The target was NADP-reducing hydrogenase subunit HndA, from bacteria.

Target sequence: MQPCVDMTLLDDILAQYPHEEQSLIQVLQDVQRAYNYLPCEVLEKVASELKVPLAKVFSVSTFYKAFSLNPQGKVIIKVCTGTACHIRGATQIIDEVERRLGIKPGETTEDLGFTLHTVNCVGACAMAPVVIVGEKYVGAAKASDMHKYLTVAKGGDNEN

Starting minibinder: DYEDYVRAARSGDREKFIRALRRVTDEYIRNRAMPEAFFEFFFELYDIYMEAAGGPDPEVEEEMDDLLRYWLRNR

In silico complex, binder last:
């Protein structure tokens, strides 16, 4: 289940433009700036308000490099879901992250502390299951240890 | 299968293509793929279809909207 997105930012953005198709790219640029990404639920409302087909809005959102459909939290968690990682418990790791952080893959915590991604590493992972927490690469990761990785990444004293 | 989806798009056959899009959508929901990966392939297939079918197809575009809303509710 996706987190609740603050729609008041979108309302403020939409008030600045004519509600017509020609406003689409400028609205998306403002959404990207305000939200740090393009939440799909926000894009659905943009499509409705500008009277643009949803497919067009999503197509534009993927066409331009400046747009991102997923926010980056300060700590990005990447869980490999390739075949080897799946067999060795990637799903359990994802479930534990979802339980502890309240986010699903592709989502970011409300405080922008963490983003959870799944990555397709068909043929790429040597030490399944692989989890990347921020810049720390964790091979043979265990769901039972995720709390440790998350605590270190968030509460570290690396002020520099 | 990638080649099967591309073949359906290249056929220019509306019904075959819509069935392929439905299968792609269900596959990406099951795999919990990132929105970018799903959208890139979904729209690549439509580009291929439009080339084969001779241009935009409003009936396909309407189905694409329905599929994207379905994906949004089930991802």
């Amino acid at each position: 289940m996706q987190p609740c997105v603050d729609m008041t930012l979108l309302d403020d953005i939409l008030a600045q433009y004519p509600h017509e198709e020609q406003s689409l790219i400028q609205v998306l640029q403002d959404v990207q700036r305000a939200y740090n990404y393009l939440p799909c639920e926000v894009l659905e409302k943009v499509a409705s308000e500008l009277k643009v087909p949803l497919a067009k809005v999503f197509s534009v959102s993927t066409f331009y490099k400046a747009f991102s459909l997923n926010p980056q939290g300060k700590v990005i968690i990447k869980v490999c879901t390739g075949t080897a990682c799946h067999i060795r418990g990637a799903t359990q790791i994802i479930d534990e992250v979802e339980r502890r952080l309240g986010i699903k893959p592709g989502e970011t915590t409300e405080d922008l502390g963490f983003t959870l991604h799944t990555v397709n590493c068909v043929g790429a992972c040597a030490m399944a299951p692989v989890v990347i927490v921020g810049e720390k690469y964790v091979g043979a990761a265990k769901a039972s240890d995720m709390h440790k990785y998350l605590t270190v990444a968030k509460g570290g004293d690396n002020e520099n | 299968d990638y080649e099967d989806y591309v073949r359906a798009a290249r056929s220019g056959d509306r019904e075959k293509f819509i069935r392929a899009l439905r299968r792609v959508t269900d596959e990406y929901i099951r795999n919990r793929a990132m929105p970018e990966a799903f959208f890139e392939f979904f729209f690549e297939l439509y580009d291929i279809y439009m080339e084969a079918a001779g241009g935009p197809d409003p009936e396909v575009e309407e189905e694409m909207d329905d599929l994207l809303r379905y994906w949004l509710r089930n991802r």

All structures and binding outcomes described here were predicted by computer, not measured at the bench.

## Round 1: K16R/L68I

Binder L68, in helix 4, rested against target L54, A55 and F58, while K16 in helix 2 made no lasting contact. With K16R/L68I, the design ranked far higher and became the best design so far.

I68 kept the same partners, and R16 stayed off the target. Binder L72 now reached target F58, and E36 gained hydrogen bonds to target S68 and N70, although F39 left target T62 and R69 lost its salt bridge to target E44. Isoleucine, which branches closer to the backbone, may have fitted this hydrophobic patch better, but neither mutation was tested alone.

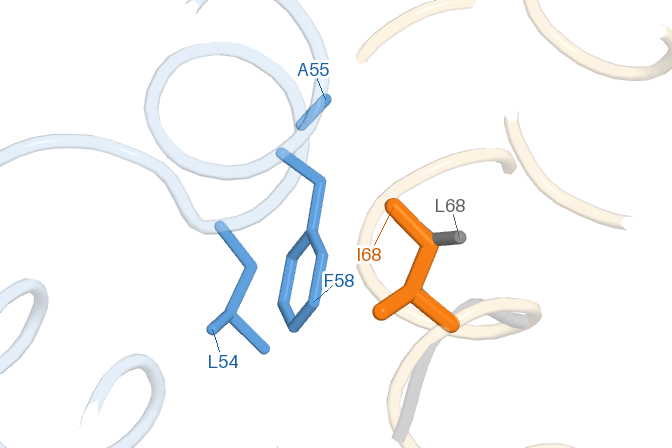
L68I beside target L54, A55 and F58, with the old side chain gray, the new one orange and target residues blue. Throughout, dashed lines are the polar contacts of just the one model drawn; the description keeps to bonds found in a majority of the models.

## Round 2: P35L/R73N

P35L/R73N replaced a helix 3 proline touching target C40 and L69, and an arginine without a regular partner. The variant ranked lower than the best design so far and was dropped.

L35 retained the proline's contacts, but binder M34 and E36 lost interactions with the target loop at S68 and N70. Proline's rigidity possibly helped position those neighbors.

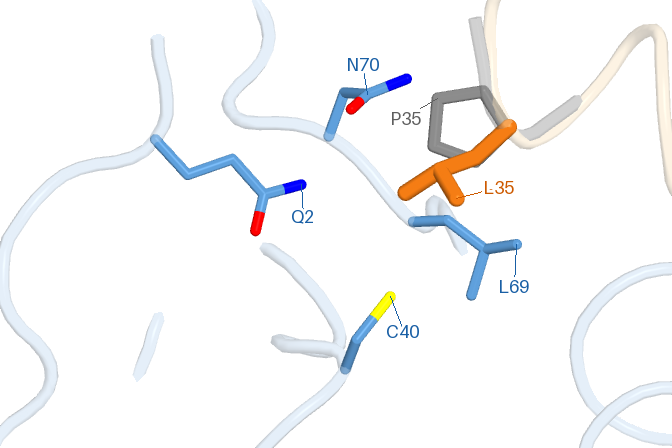
P35L near target C40, L69 and N70, with the old binder overlaid on the new pose.

## Round 3: F39N/R75Y

Before F39N/R75Y, binder F39 lay against target F58 and L69, while R75 hydrogen-bonded to target Q2 and touched C40. By the model, this variant was far less likely to bind.

No reliable binding arrangement emerged. A small, polar asparagine would probably cover that hydrophobic surface poorly, though Y75 may also have contributed.

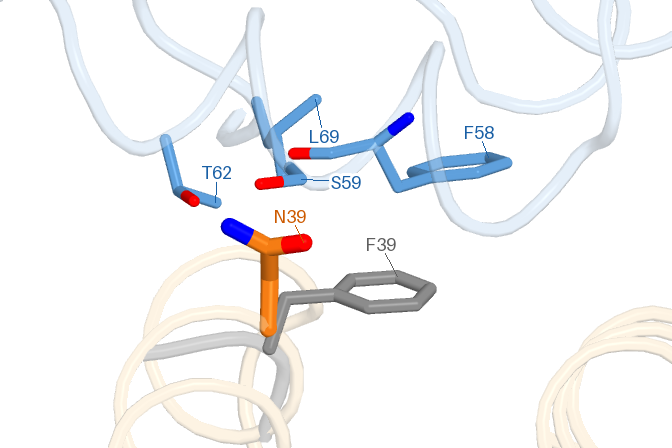
F39N overlaid on the earlier pose, with target F58, S59, T62 and L69.

## Round 4: E40D/I68M

E40D/I68M shortened a glutamate that grazed target T62 and replaced the isoleucine against target L54, A55 and F58. The ranking fell steeply.

The binder could not be placed with confidence. Methionine is also hydrophobic, so its length and flexibility may have mattered; alternatively, aspartate, a poorer helix former, may have unsettled helix 3.

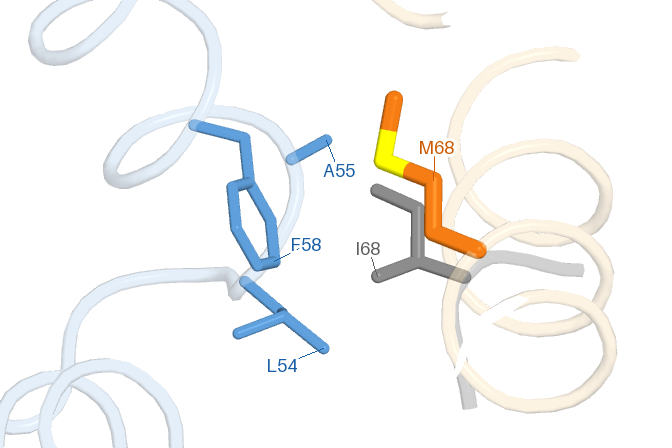
I68M with target L54, A55 and F58.

## Round 5: P35W/R75H

P35W/R75H changed the proline against target C40 and L69 and the arginine contacting target Q2 and C40. It ranked far below the best design so far.

W35 added packing and a hydrogen bond with target N70, but the binder shifted and H75 found no stable partner. Binder M34 and E36 lost the same interactions as in round 2, again suggesting a shaping role for proline.

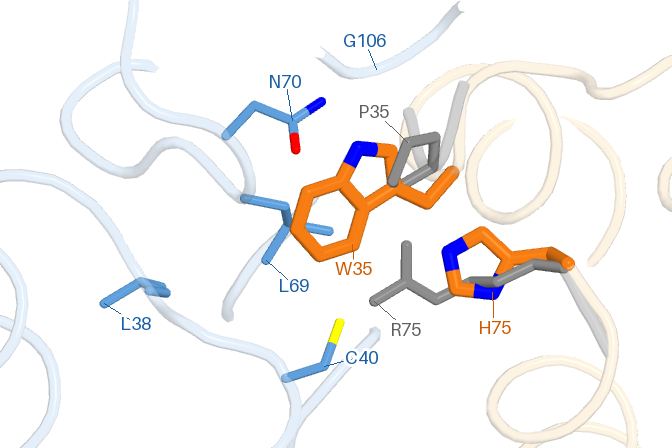
P35W/R75H near target C40, L69 and N70, with the old binder overlaid on the new pose.

## Round 6: E36Q/L72I

Binder E36 hydrogen-bonded along the target's S68–N70 loop, and L72 touched target C40, E44 and F58. E36Q/L72I was more likely to bind, by the model, and was carried forward as the best design so far.

Q36 kept the bond to target L69's backbone and the bond from its own backbone to N70, but gave up the side-chain bonds to S68 and N70. I72 retained leucine's partners. The contacts did not explain the gain, although a neutral amide may cost less to shield from water than a charged carboxylate.

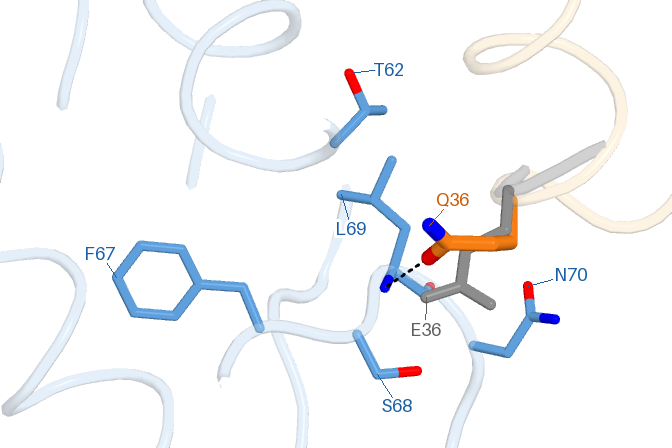
E36Q beside target S68, L69 and N70.

## Round 7: M34W/D65Y

M34W/D65Y replaced a loop methionine touching target N70 and a helix 4 aspartate hydrogen-bonded to the backbone of target L54 and A55. The pair ranked far lower.

The predicted complex was too uncertain to interpret. Aspartate suits the exposed backbone NH groups at the start of a helix, an arrangement tyrosine probably could not reproduce. The bulk of W34 was another possible cause.

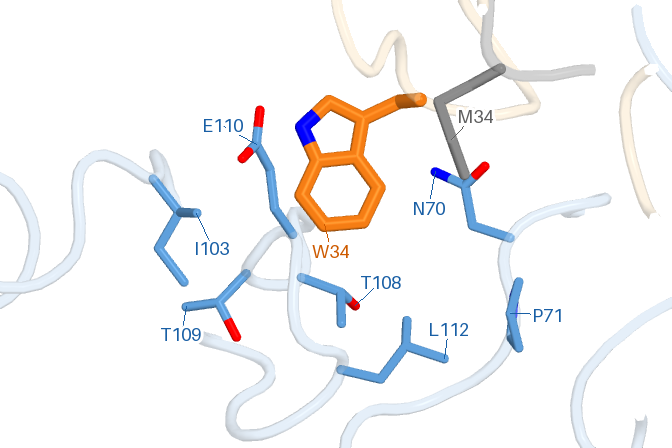
M34W with target residues including N70, P71 and I103.

## Round 8: F43D/I72T

Binder F43 covered target A55, F58 and S59, and I72 met target C40, E44 and F58. F43D/I72T made the design much less likely to bind, by the model.

D43 hydrogen-bonded to target S59 but lost the ring's packing, and T72 no longer reached target E44. Binder Q36 also lost its bond to target L69. A few contacts formed elsewhere, but apparently did not make up for the reduced hydrophobic coverage.

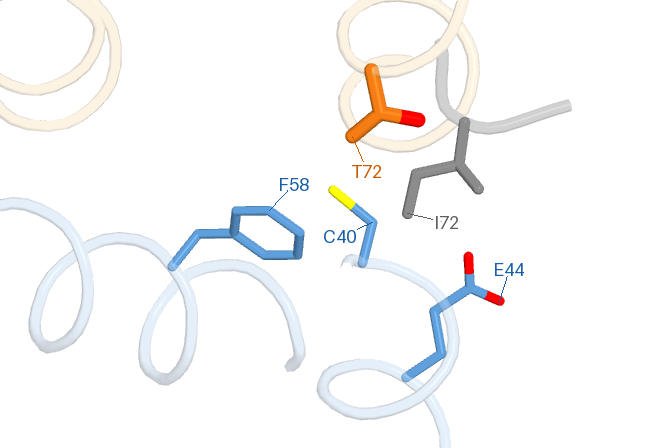
I72T with target C40, E44 and F58.

## Round 9: D65I/R69I

D65I/R69I put isoleucines in place of the aspartate bonded to target L54 and A55 and the arginine leaning on L54. A large drop in rank followed.

There was no dependable pose. Although target L54 is hydrophobic, its backbone needs a polar partner, so losing D65's hydrogen bonds was a plausible cause.

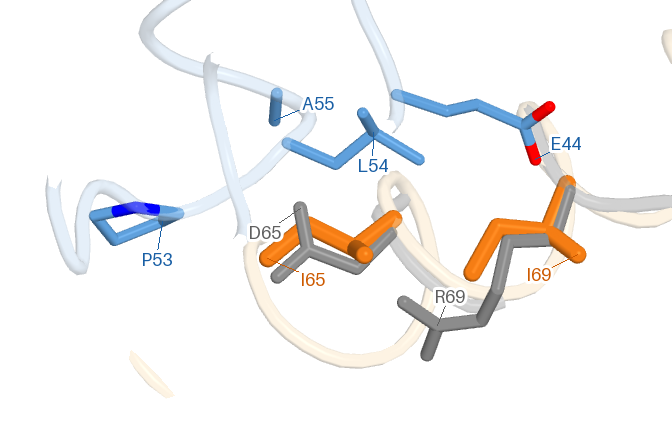
D65I/R69I overlaid on the earlier pose, with target E44, P53, L54 and A55.

## Round 10: F41L/E59R

F41L/E59R changed binder residues in helices 3 and 4 that had no persistent target contact. The rank was about the same, and the mutations were not kept.

Neither new side chain engaged the target, which likely explained the indifference.

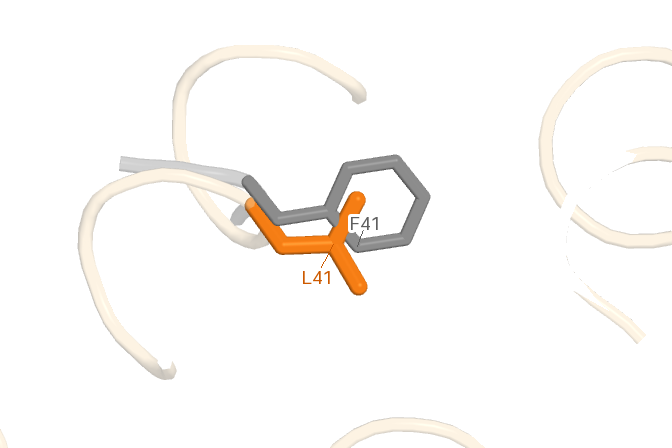
F41L, with no target residue close enough to show.

## Round 11: F43E/R75I

F43E/R75I removed the ring over target A55, F58 and S59, along with an arginine that by now formed a salt bridge with target E41. The model rated this variant far less likely to bind.

Its placement was unreliable. As in round 8, a carboxylate probably suited F43's largely nonpolar site poorly, and isoleucine could not form the salt bridge.

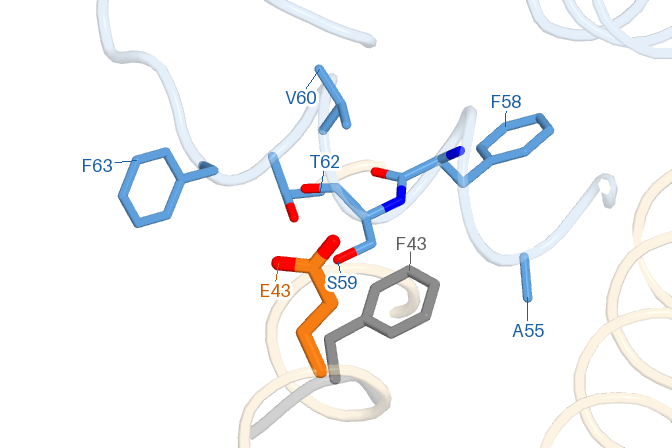
F43E overlaid on the earlier pose, near target A55, F58 and S59.

## Round 12: Q36V/D65L

Both side chains replaced in Q36V/D65L bonded to target backbone: Q36 at L69, and D65 at L54 and A55. The result ranked far lower.

No convincing complex was predicted. Valine and leucine side chains cannot hydrogen-bond, so either mutation could have removed an anchor.

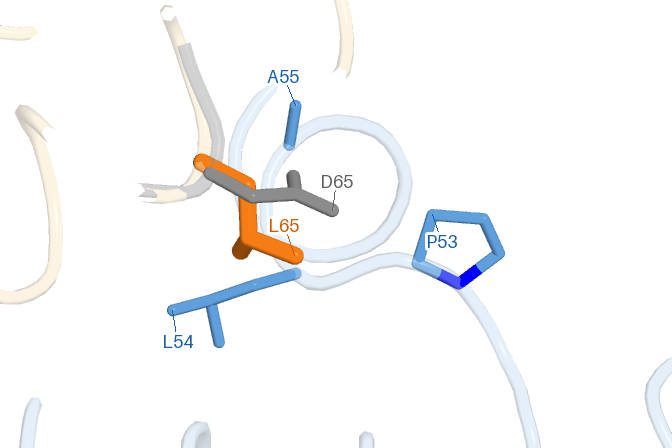
D65L overlaid on the earlier pose, with target P53, L54 and A55.

## Round 13: F39M/I68Y

Binder F39 and I68 both touched target F58, with F39 also on L69 and I68 on L54 and A55. F39M/I68Y fell far below the best design so far.

The new contacts could not be trusted. Tyrosine may have been too large for isoleucine's space, and methionine lacked phenylalanine's flat, rigid face.

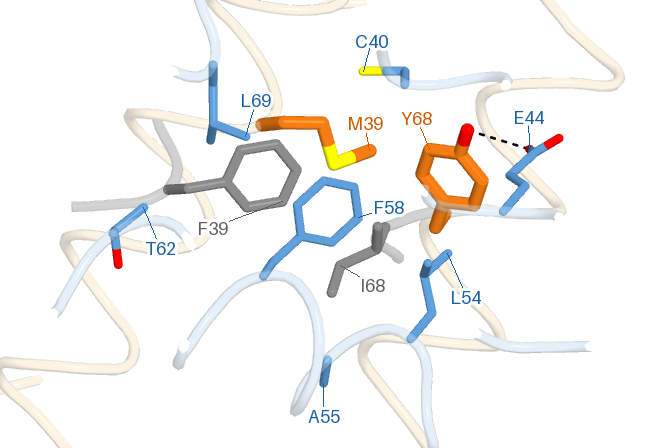
F39M/I68Y near target L54, A55, F58 and L69.

## Round 14: F39W/F43Y

F39W/F43Y enlarged the binder rings around target F58, where F39 also met L69 and F43 met A55 and S59. By the model, binding became far less likely.

W39 left target L69 and spread over A55, F58, S59 and T62, hydrogen-bonding to T62. Y43 only brushed target S59, and binder I72 lost target F58, although R73 gained a salt bridge to target E44. Tryptophan may have crowded its neighbor out, suggesting that aromatic character alone was insufficient.

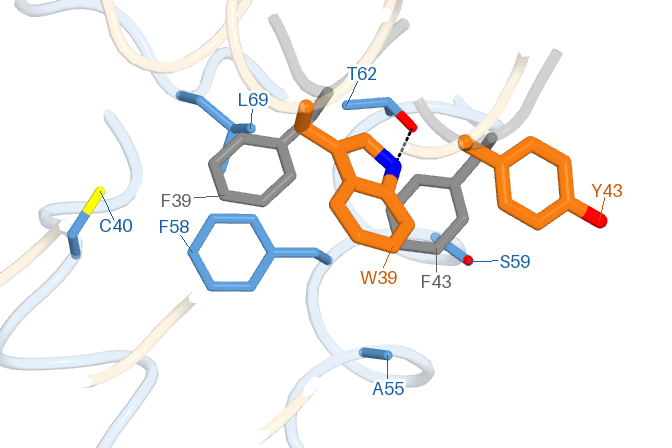
F39W/F43Y near target A55, F58, S59, T62 and L69.

## Round 15: D65F/I72W

D65F/I72W introduced rings where aspartate bonded to target L54 and A55 and isoleucine touched target C40, E44 and F58. This design ranked much lower.

The model found no clear placement. Lost hydrogen bonds at binder position 65, crowding at 72, or both could have been responsible.

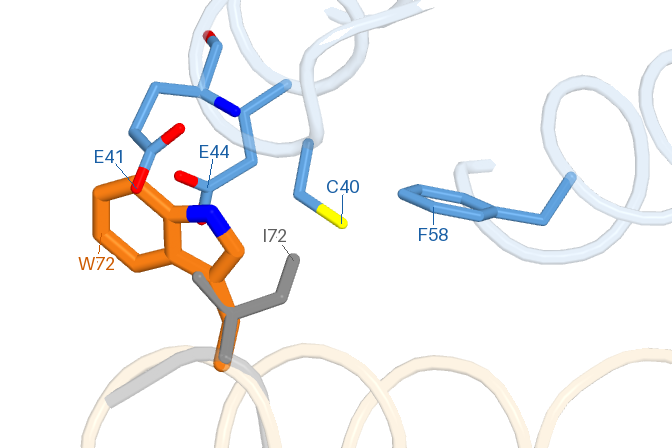
I72W overlaid on the earlier pose, with target C40, E41, E44 and F58.

## Round 16: F41L/P58E

Neither binder residue changed in F41L/P58E consistently touched the target. The variant was about as likely to bind, by the model, so the best design so far stood.

Both replacements stayed clear of the interface, which probably left the packing undisturbed.

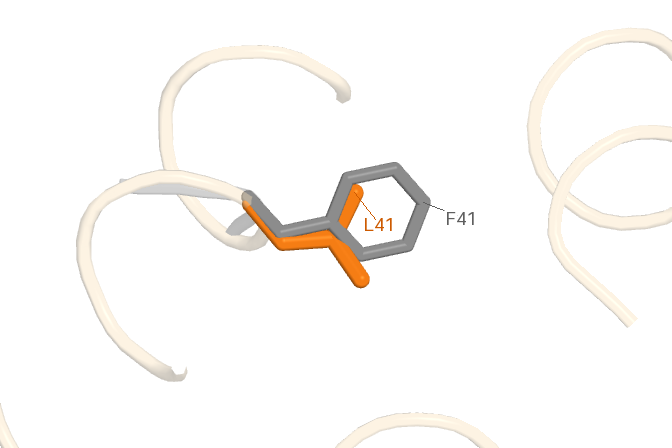
F41L, with no target residue within drawing range.

## Round 17: F39Q/M64F

F39Q/M64F replaced the ring against target F58 and L69 and a methionine that skimmed target A55. It ranked far lower.

The binding geometry was uncertain. Like the other replacements for binder F39, glutamine probably could not reproduce its fit, though F64's added bulk could not be ruled out.

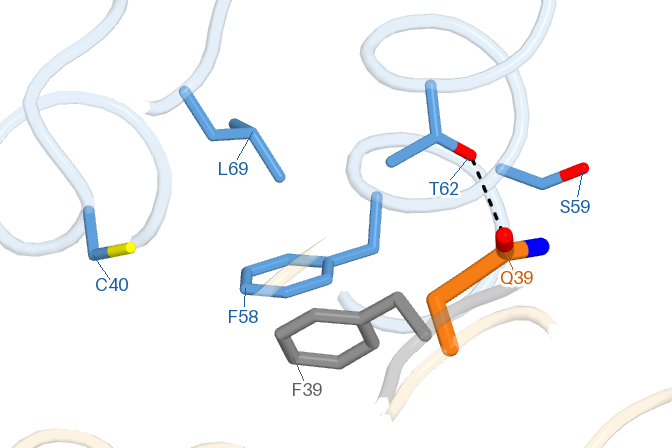
F39Q near target F58, T62 and L69.

## The final design

The overall best came from round 6. It carried K16R/E36Q/L68I/L72I, ranked far above the start and had a confidently predicted interface.

Final sequence: DYEDYVRAARSGDRERFIRALRRVTDEYIRNRAMPQAFFEFFFELYDIYMEAAGGPDPEVEEEMDDLIRYWIRNR

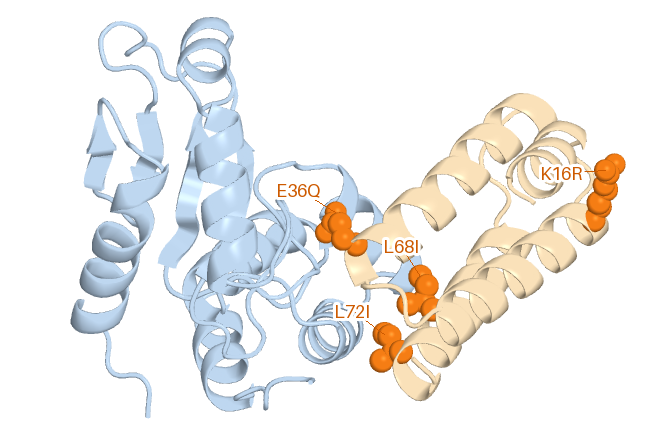
The final complex, with the target pale blue, the binder pale orange and side chains that differ from the start as orange spheres.

## What this target wants

The predictions favored closely fitted hydrophobic packing around target F58: phenylalanine at binder positions 39 and 43, and isoleucine at 68 and 72. Because mutations came in pairs, these individual preferences remain inferences.

Around that core, they favored polar partners for the target's backbone, with binder D65 at target L54 and A55, and Q36 at target L69. Binder P35 appeared to support contact with that loop, while M34, R69 and R75 supplied edge contacts of less certain value. Positions 41, 58 and 59 on the binder tolerated the changes tried.

By the model, the things to avoid were polar, oversized or more flexible side chains in the hydrophobic core, loss of binder P35, and aliphatic or aromatic replacements for D65.